# Antibody Recognition of a DUF4224 Protein

The target is a DUF4224 domain-containing protein, possibly represented here by a single domain. Its site combines helical surface with two loop segments, and the binder is an antibody Fv.

Target sequence: MKHFYNSKDVKELLGLGSLRTAQLRIQSLNEELKSKGYWIERGKIPITFFHEKYPYIEKKGAKEDDKTA

Starting design: VH: EVQLLESGGGLVQPGGSLRLSCAASGFTVSDYIMSWVRQAPGKGLEWVSSITSDEGRTYYADSVKGRFTISRDNSKNTLYLQMNSLRAEDTAVYYCARGSRLSKGQGAALDVWGQGTTVTVSS VL: QAVLTQPASLSASPGASASLTCTLRSGISVGDEGIYWYQQKPGSPPQYLLRYQSDSRKQQGSGVPSRFSGSKDASANAGILLISGLQSEDEADYYCMILQMTPLVFGGGTKLTVL

The two are predicted to dock like this:
């Protein structure tokens, strides 16, 4: 069972140009978690926290509409 | 086939309340991120609130937080916006809009809009 | 500082092209954002036109003519809506939007006049 997104996941979900950009986004989100007293792991982010911050981004593996525009 | 129809707008005094409805047809409302977007007379579009497709997590613009409540009734396939403590600056046409599921990770295209319902807050 | 800035108005001739800009504020890179575009005619709701993030991550709205396309100007930190072969029916207000963390943000809109 996957509980975290890594930088490859975040790059794909947000459509970012590089893994470095995705890592910086993870770092920024983890700084917020750390400020709230949570333990963080460098280079990854809890899936639930990611989607709380990006409510318009579908979870990986979510159902898509049939090839519609 | 896919349609949204807003209702419940009207004239109300400051401090009053209104409940807007958005009846959906051609799709199941709980399968999509649903949003309210408003437009004051002669002005641009302003996002108001969204409710997510799965757990129904809700989000609000700072300007309405604490006064407005978004909800849905899946048995009626209908989205709601309860508006309390209305102010003159809430005067606008209120649209409901559906967030698309067209690409993984990008479900907020707002691909279907209703015709809008007008809220006027005036003393 | 507004998150998205659009010029208030733009005029262009029938048959010409119009480029509508959507400039992101400092601190948000256009290279990292999907830019969504909407058209609104007087008395009507907005209609989704297209999104553009990159050539491999773009999408045309249902029924939207191919003369509408998206791009980016990285040096200006801006999304671009290109409308070629302008027709009188293209006269409308145009809004850009980006996917941010909450809240979702629209630009102020550009009124396009076709003269």

Numbering runs sequentially along each chain, without an antibody numbering scheme. Binder residues are marked heavy or light; all others belong to the target. Every structure and outcome here is computed rather than measured, with binding judged from modelled complexes. Each variant is compared with the baseline, the best design so far.

## 1. Light R57H

Light Arg57, in CDR-L2, hydrogen-bonds to the Glu12 backbone and rests against Gly15. Swapping in histidine is predicted to make a far weaker binder. No reliable pose emerges, perhaps because histidine lacks arginine's reach. The starting design remains the baseline.

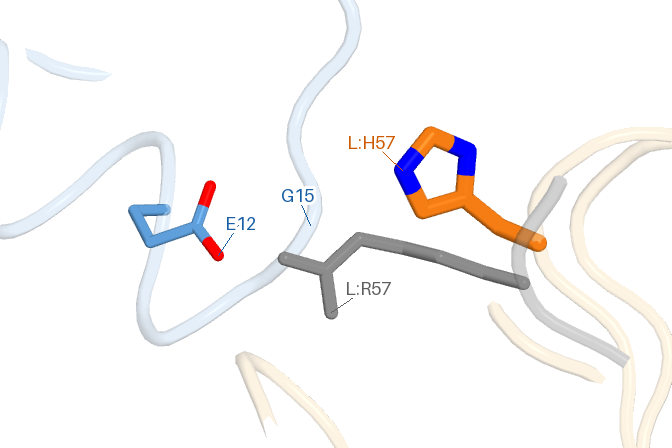
Light R57H is overlaid on the baseline pose near Glu12 and Gly15, with the old side chain gray, the new one orange and target residues blue. These views use one predicted model apiece and draw its polar contacts as dashes; the text goes by what most predictions agree on, which may be fewer bonds.

## 2. Heavy S53P

Heavy Ser53, in CDR-H2, has no steady contact with the target. Computed binding is tighter with proline, and the mutation enters the baseline. Proline makes no steady contact either, but the pose shifts: heavy Arg101 and heavy Leu102 meet Ile57, and the latter forms a backbone-to-backbone hydrogen bond with Tyr56. Proline may act indirectly, by restricting its loop's shape.

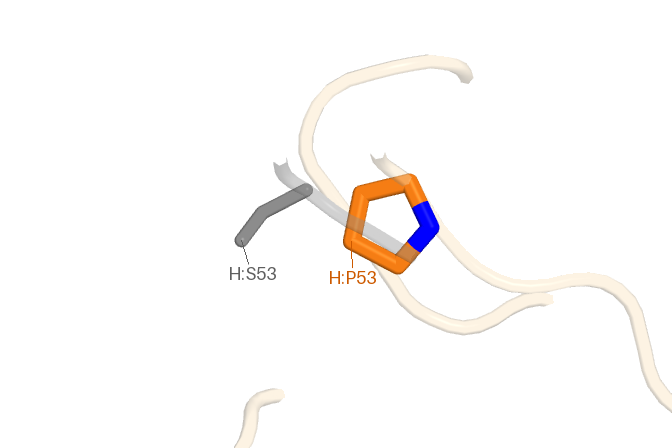
Heavy S53P is shown in close-up.

## 3. Heavy R57Y and Y59R

In CDR-H2, heavy Arg57 lies against Glu52, while heavy Tyr59 hydrogen-bonds to that residue's backbone and touches Pro55. Exchanging their side chains leaves the predicted hold far looser, so the baseline stands. The variant finds no dependable pose. Disrupted recognition of Glu52 is plausible, though neither mutation can be blamed alone.

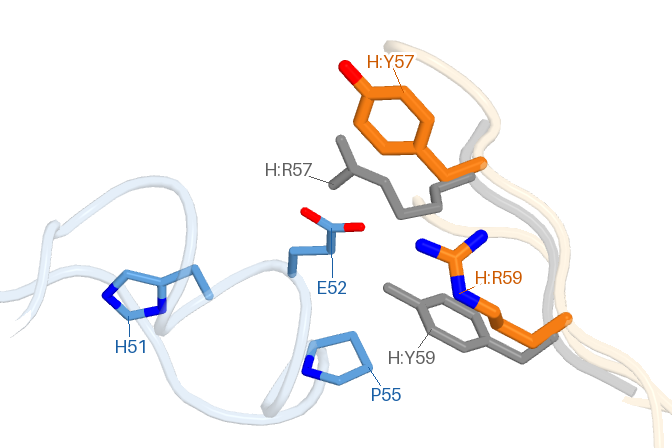
Heavy R57Y and Y59R are overlaid on the baseline pose beside His51, Glu52 and Pro55.

## 4. Heavy Y59F and L102E

Heavy Tyr59 engages Glu52 and Pro55; heavy Leu102, in CDR-H3, touches Ile57 and pairs its backbone with those of Tyr56 and Glu58. Judged against the baseline, this variant's modelled hold is far looser, and it is dropped. Its pose is uncertain. Removing a hydrogen-bonding hydroxyl and placing a charge beside nonpolar Ile57 could both contribute.

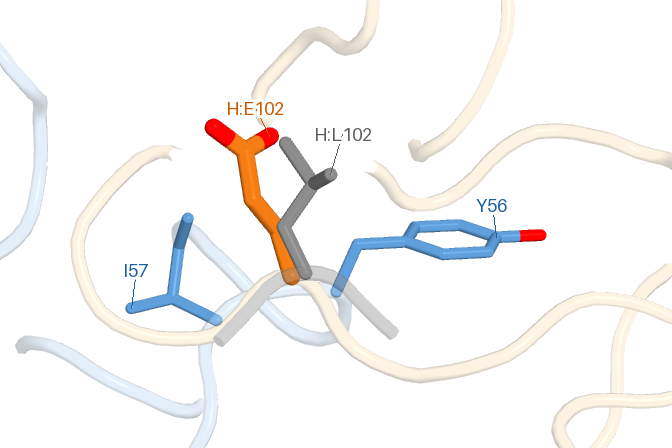
Heavy L102E is shown with Tyr56 and Ile57.

## 5. Heavy S100T

Heavy Ser100, in CDR-H3, makes no persistent target contact. In the prediction, the threonine variant looks like a better binder, and it becomes the baseline. Threonine also lacks persistent contact, so the contacts do not explain the gain. Its branched side chain might steady the loop.

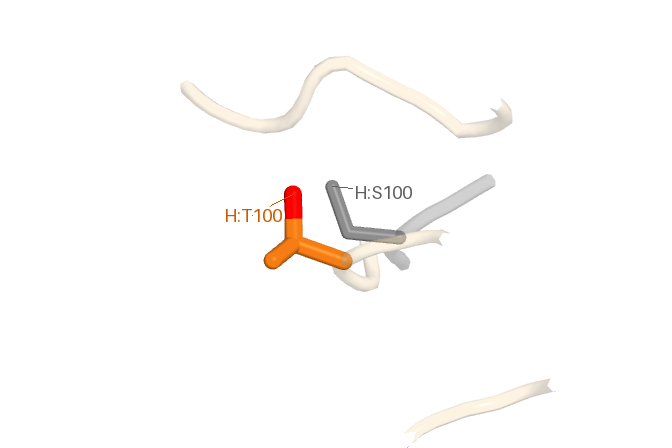
Heavy S100T is shown in close-up.

## 6. Light G31A

Light Gly31, in CDR-L1, only grazes Gly17. The alanine variant yields about the same predicted affinity and is not retained. Alanine brushes Gly15 and Gly17, apparently too lightly to matter.

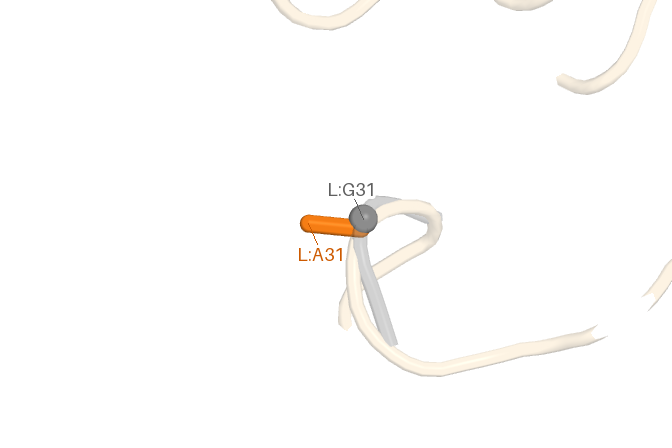
Light G31A is shown in close-up.

## 7. Light R57Q

Light Arg57 reaches the Glu12 backbone and lies against Gly15. Swapping in glutamine is expected to weaken binding greatly, so arginine stays. Glutamine merely skims Gly15 and the pose shifts. Light Gln53 loses its bond to Leu14, and heavy Ala108 replaces heavy Ala109 against Tyr56. As with histidine, polarity seems insufficient without arginine's length or charge.

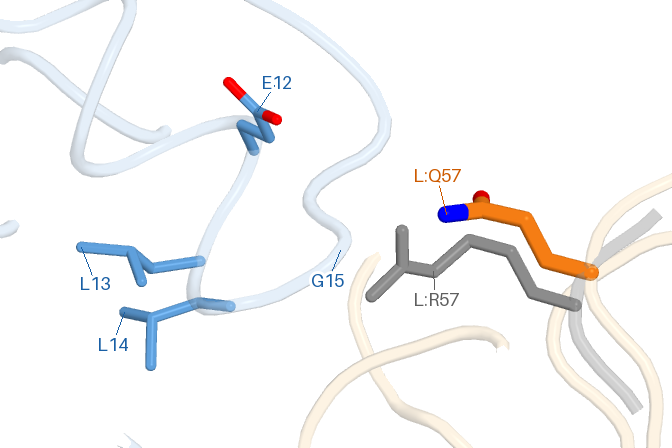
Light R57Q is shown with Glu12, Leu13, Leu14 and Gly15.

## 8. Heavy T52S

Heavy Thr52, in CDR-H2, makes glancing contact with Pro55. Computed binding is far weaker with serine, and the baseline is unchanged. No trustworthy pose results. So faint a contact hardly explains the loss; threonine's methyl group may instead support the loop's conformation.

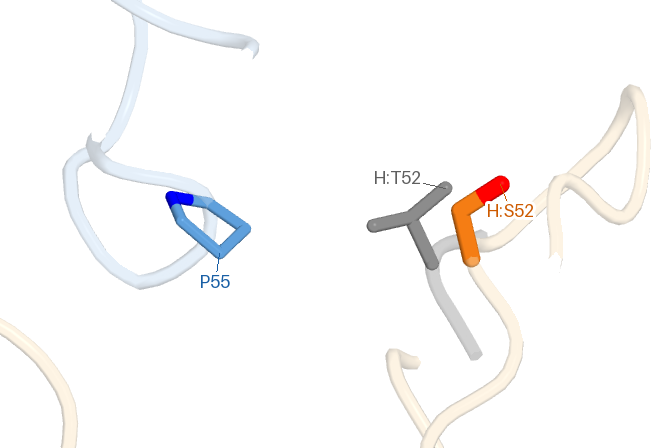
Heavy T52S is overlaid on the baseline pose beside Pro55.

## 9. Light T102S and P103A

In CDR-L3, light Thr102 has no steady target contact, while light Pro103 sits against Pro55 and Tyr56. Together the mutations leave the predicted hold tighter, and both join the baseline.

Light Ser102 forms a backbone-to-backbone hydrogen bond with Lys53, touches Pro55 and bonds to Tyr56 through its own backbone. Light Ala103 only grazes Tyr56. Elsewhere, heavy Ser50 and heavy Ala108 settle against Tyr56, and light Arg57 gains a bond to the Leu13 backbone. Heavy Ser35 and heavy Leu102 lose their bonds to Tyr56, and heavy Arg101 leaves Ile57. The smaller residues may let CDR-L3 fit more closely, but their separate contributions are unknown.

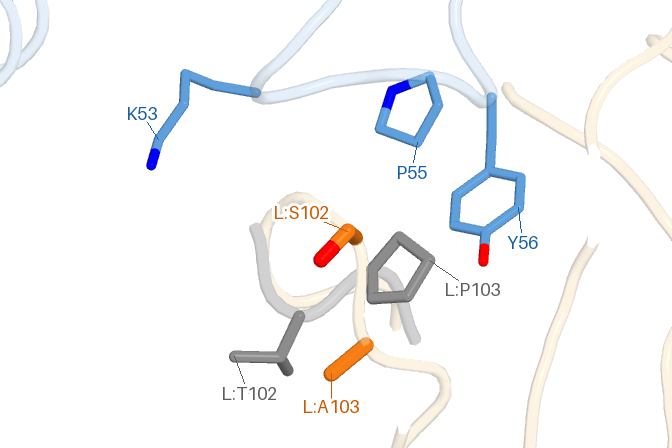
Light T102S and P103A are shown with Lys53, Pro55 and Tyr56.

## 10. Light Q53S

Light Gln53, in CDR-L2, hydrogen-bonds to the Leu14 and Gly15 backbones and rests on Gly15. Judged against the baseline, the serine variant's modelled hold is about as firm, and it is not adopted. Serine keeps no steady contact, and light Arg57 loses its Leu13 bond. These bonds apparently contribute little, perhaps because water can replace them.

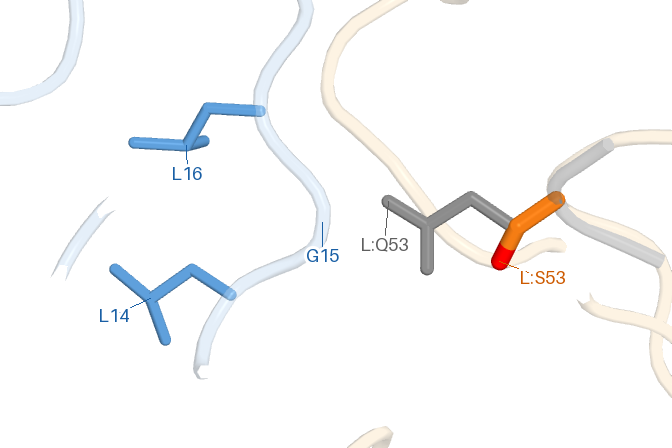
Light Q53S is shown with Leu14, Gly15 and Leu16.

## 11. Light M101E

Light Met101, in CDR-L3, lies against Lys53 and Tyr54. As modelled, the glutamate variant looks like neither a better nor a worse binder, so methionine stays. Glutamate preserves both contacts, although light Arg57 loses its Leu13 bond. No salt bridge to Lys53 appears, suggesting that packing matters more than charge here.

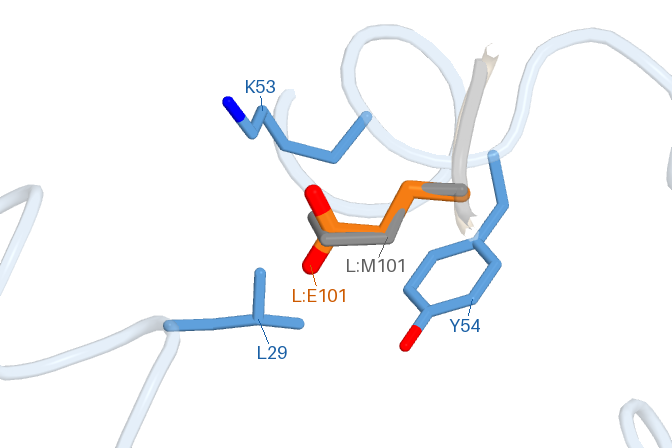
Light M101E is shown with Leu29, Lys53 and Tyr54.

## 12. Heavy G107Q and light L99I

Heavy Gly107, in CDR-H3, skims Tyr56 and Ile57; light Leu99, in CDR-L3, presses against Tyr56. The variant roughly matches the baseline in predicted affinity and is set aside. Both new residues contact Tyr56, while heavy Arg101 loses that contact and light Arg57 loses its Leu13 bond. Gains and losses may cancel.

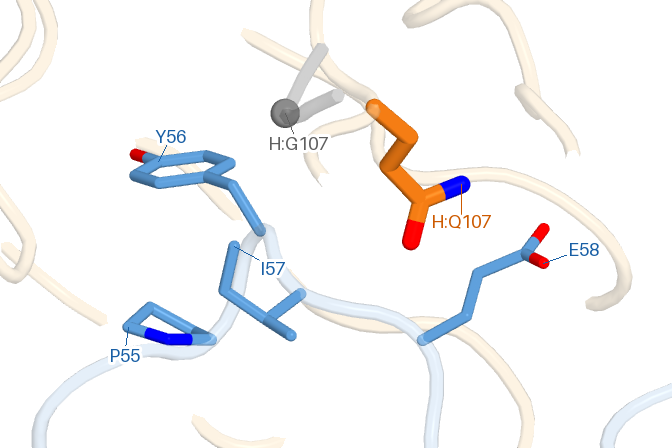
Heavy G107Q is shown with Pro55, Tyr56, Ile57 and Glu58.

## 13. Heavy I33W and light R57H

Heavy Ile33, in CDR-H1, touches Tyr56; light Arg57 bonds to the Glu12 and Leu13 backbones and contacts Gly15. Swapping in tryptophan and histidine is predicted to give a far weaker binder, and neither is kept.

In a shifted pose, tryptophan lies against Pro55 and Tyr56 and bonds to the Pro55 backbone, while heavy Arg101 loses its contacts with both. Histidine makes no steady contact, and light Gln53 loses its Leu14 bond. Light R57H could account for the loss, given variant 1, leaving tryptophan's own effect unresolved.

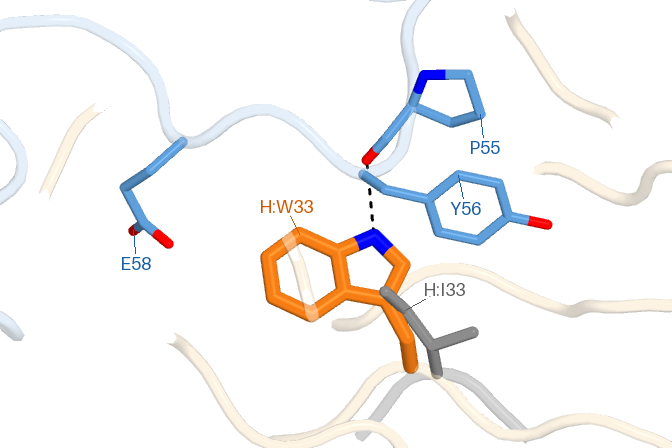
Heavy I33W is shown with Pro55, Tyr56 and Glu58.

## 14. Light M101E and S102P

Light Met101 contacts Lys53 and Tyr54; light Ser102 touches Pro55 and bonds through its backbone to Lys53 and Tyr56. Computed binding for the pair is far weaker, and the baseline stands.

Glutamate now lies along Tyr54, Pro55 and Tyr56, bonding to the Tyr56 backbone. Proline retains the Pro55 and Tyr56 contacts but loses the Lys53 bond, and light Arg57 releases Leu13. Because light M101E alone is neutral, the likely cause is proline, which lacks a backbone NH donor, or its combination with glutamate.

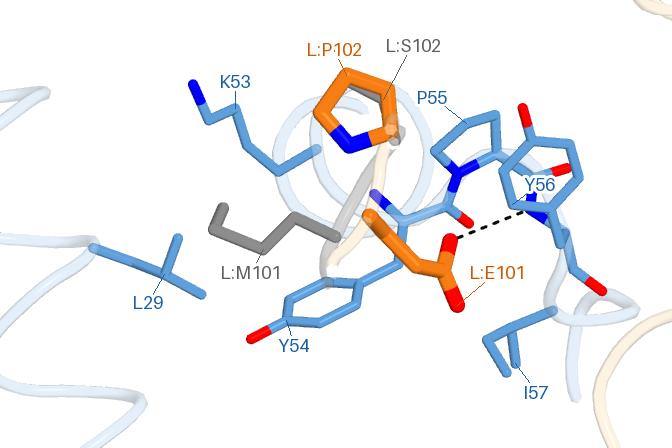
Light M101E and S102P are shown with Leu29 and Lys53 through Ile57.

## 15. Heavy Y59F

Heavy Tyr59 bonds to the Glu52 backbone and rests against Pro55. Removing its hydroxyl leaves the predicted hold looser, so tyrosine stays. Phenylalanine keeps the Pro55 contact without the bond. Heavy Arg101 and heavy Ala108 also leave Tyr56, and light Ser102 loses its Lys53 bond. The hydroxyl probably helps align the interface, and the larger loss in variant 4 suggests an added cost from heavy L102E.

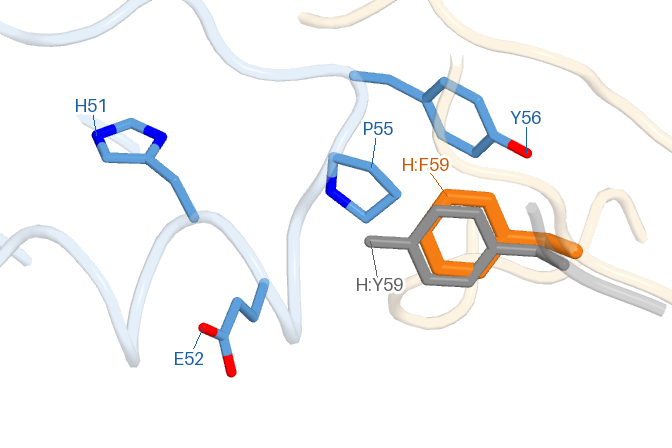
Heavy Y59F is shown with His51, Glu52, Pro55 and Tyr56.

## What the target wants from a binder

The best design is variant 9, carrying heavy S53P and S100T with light T102S and P103A. It is predicted to bind far better than the start, through a confidently modelled interface.

Final sequence: VH: EVQLLESGGGLVQPGGSLRLSCAASGFTVSDYIMSWVRQAPGKGLEWVSSITPDEGRTYYADSVKGRFTISRDNSKNTLYLQMNSLRAEDTAVYYCARGTRLSKGQGAALDVWGQGTTVTVSS VL: QAVLTQPASLSASPGASASLTCTLRSGISVGDEGIYWYQQKPGSPPQYLLRYQSDSRKQQGSGVPSRFSGSKDASANAGILLISGLQSEDEADYYCMILQMSALVFGGGTKLTVL

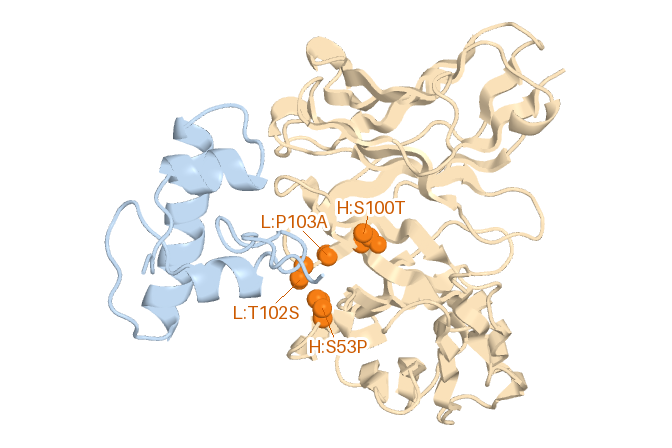
The whole final complex shows the target in pale blue, the binder in pale orange and side chains that differ from the start as orange spheres.

The predictions favor a largely nonpolar surround for Tyr56, supplied by heavy Ile33, heavy Ala108, light Leu99 and light Leu104, with a hydrogen bond from heavy Ser50. Alongside, heavy Arg101 bonds to the Pro55 backbone and heavy Arg57 forms a salt bridge with Glu52.

They also favor groups that recognize the target's backbone: a long, cationic arginine at light 57 for Glu12, a tyrosine hydroxyl at heavy 59 for Glu52, and the small serine–alanine pair at light 102–103 that accompanies backbone pairing with Lys53. Proline at heavy 53 and threonines at heavy 52 and 100 are preferred despite little or no contact, possibly for loop shape.

Light 31, 53 and 101 tolerate the substitutions tried. The predictions argue against shortening light Arg57, trimming heavy Thr52 or removing the hydroxyl of heavy Tyr59, and, less certainly, against glutamate at heavy 102 or proline at light 102.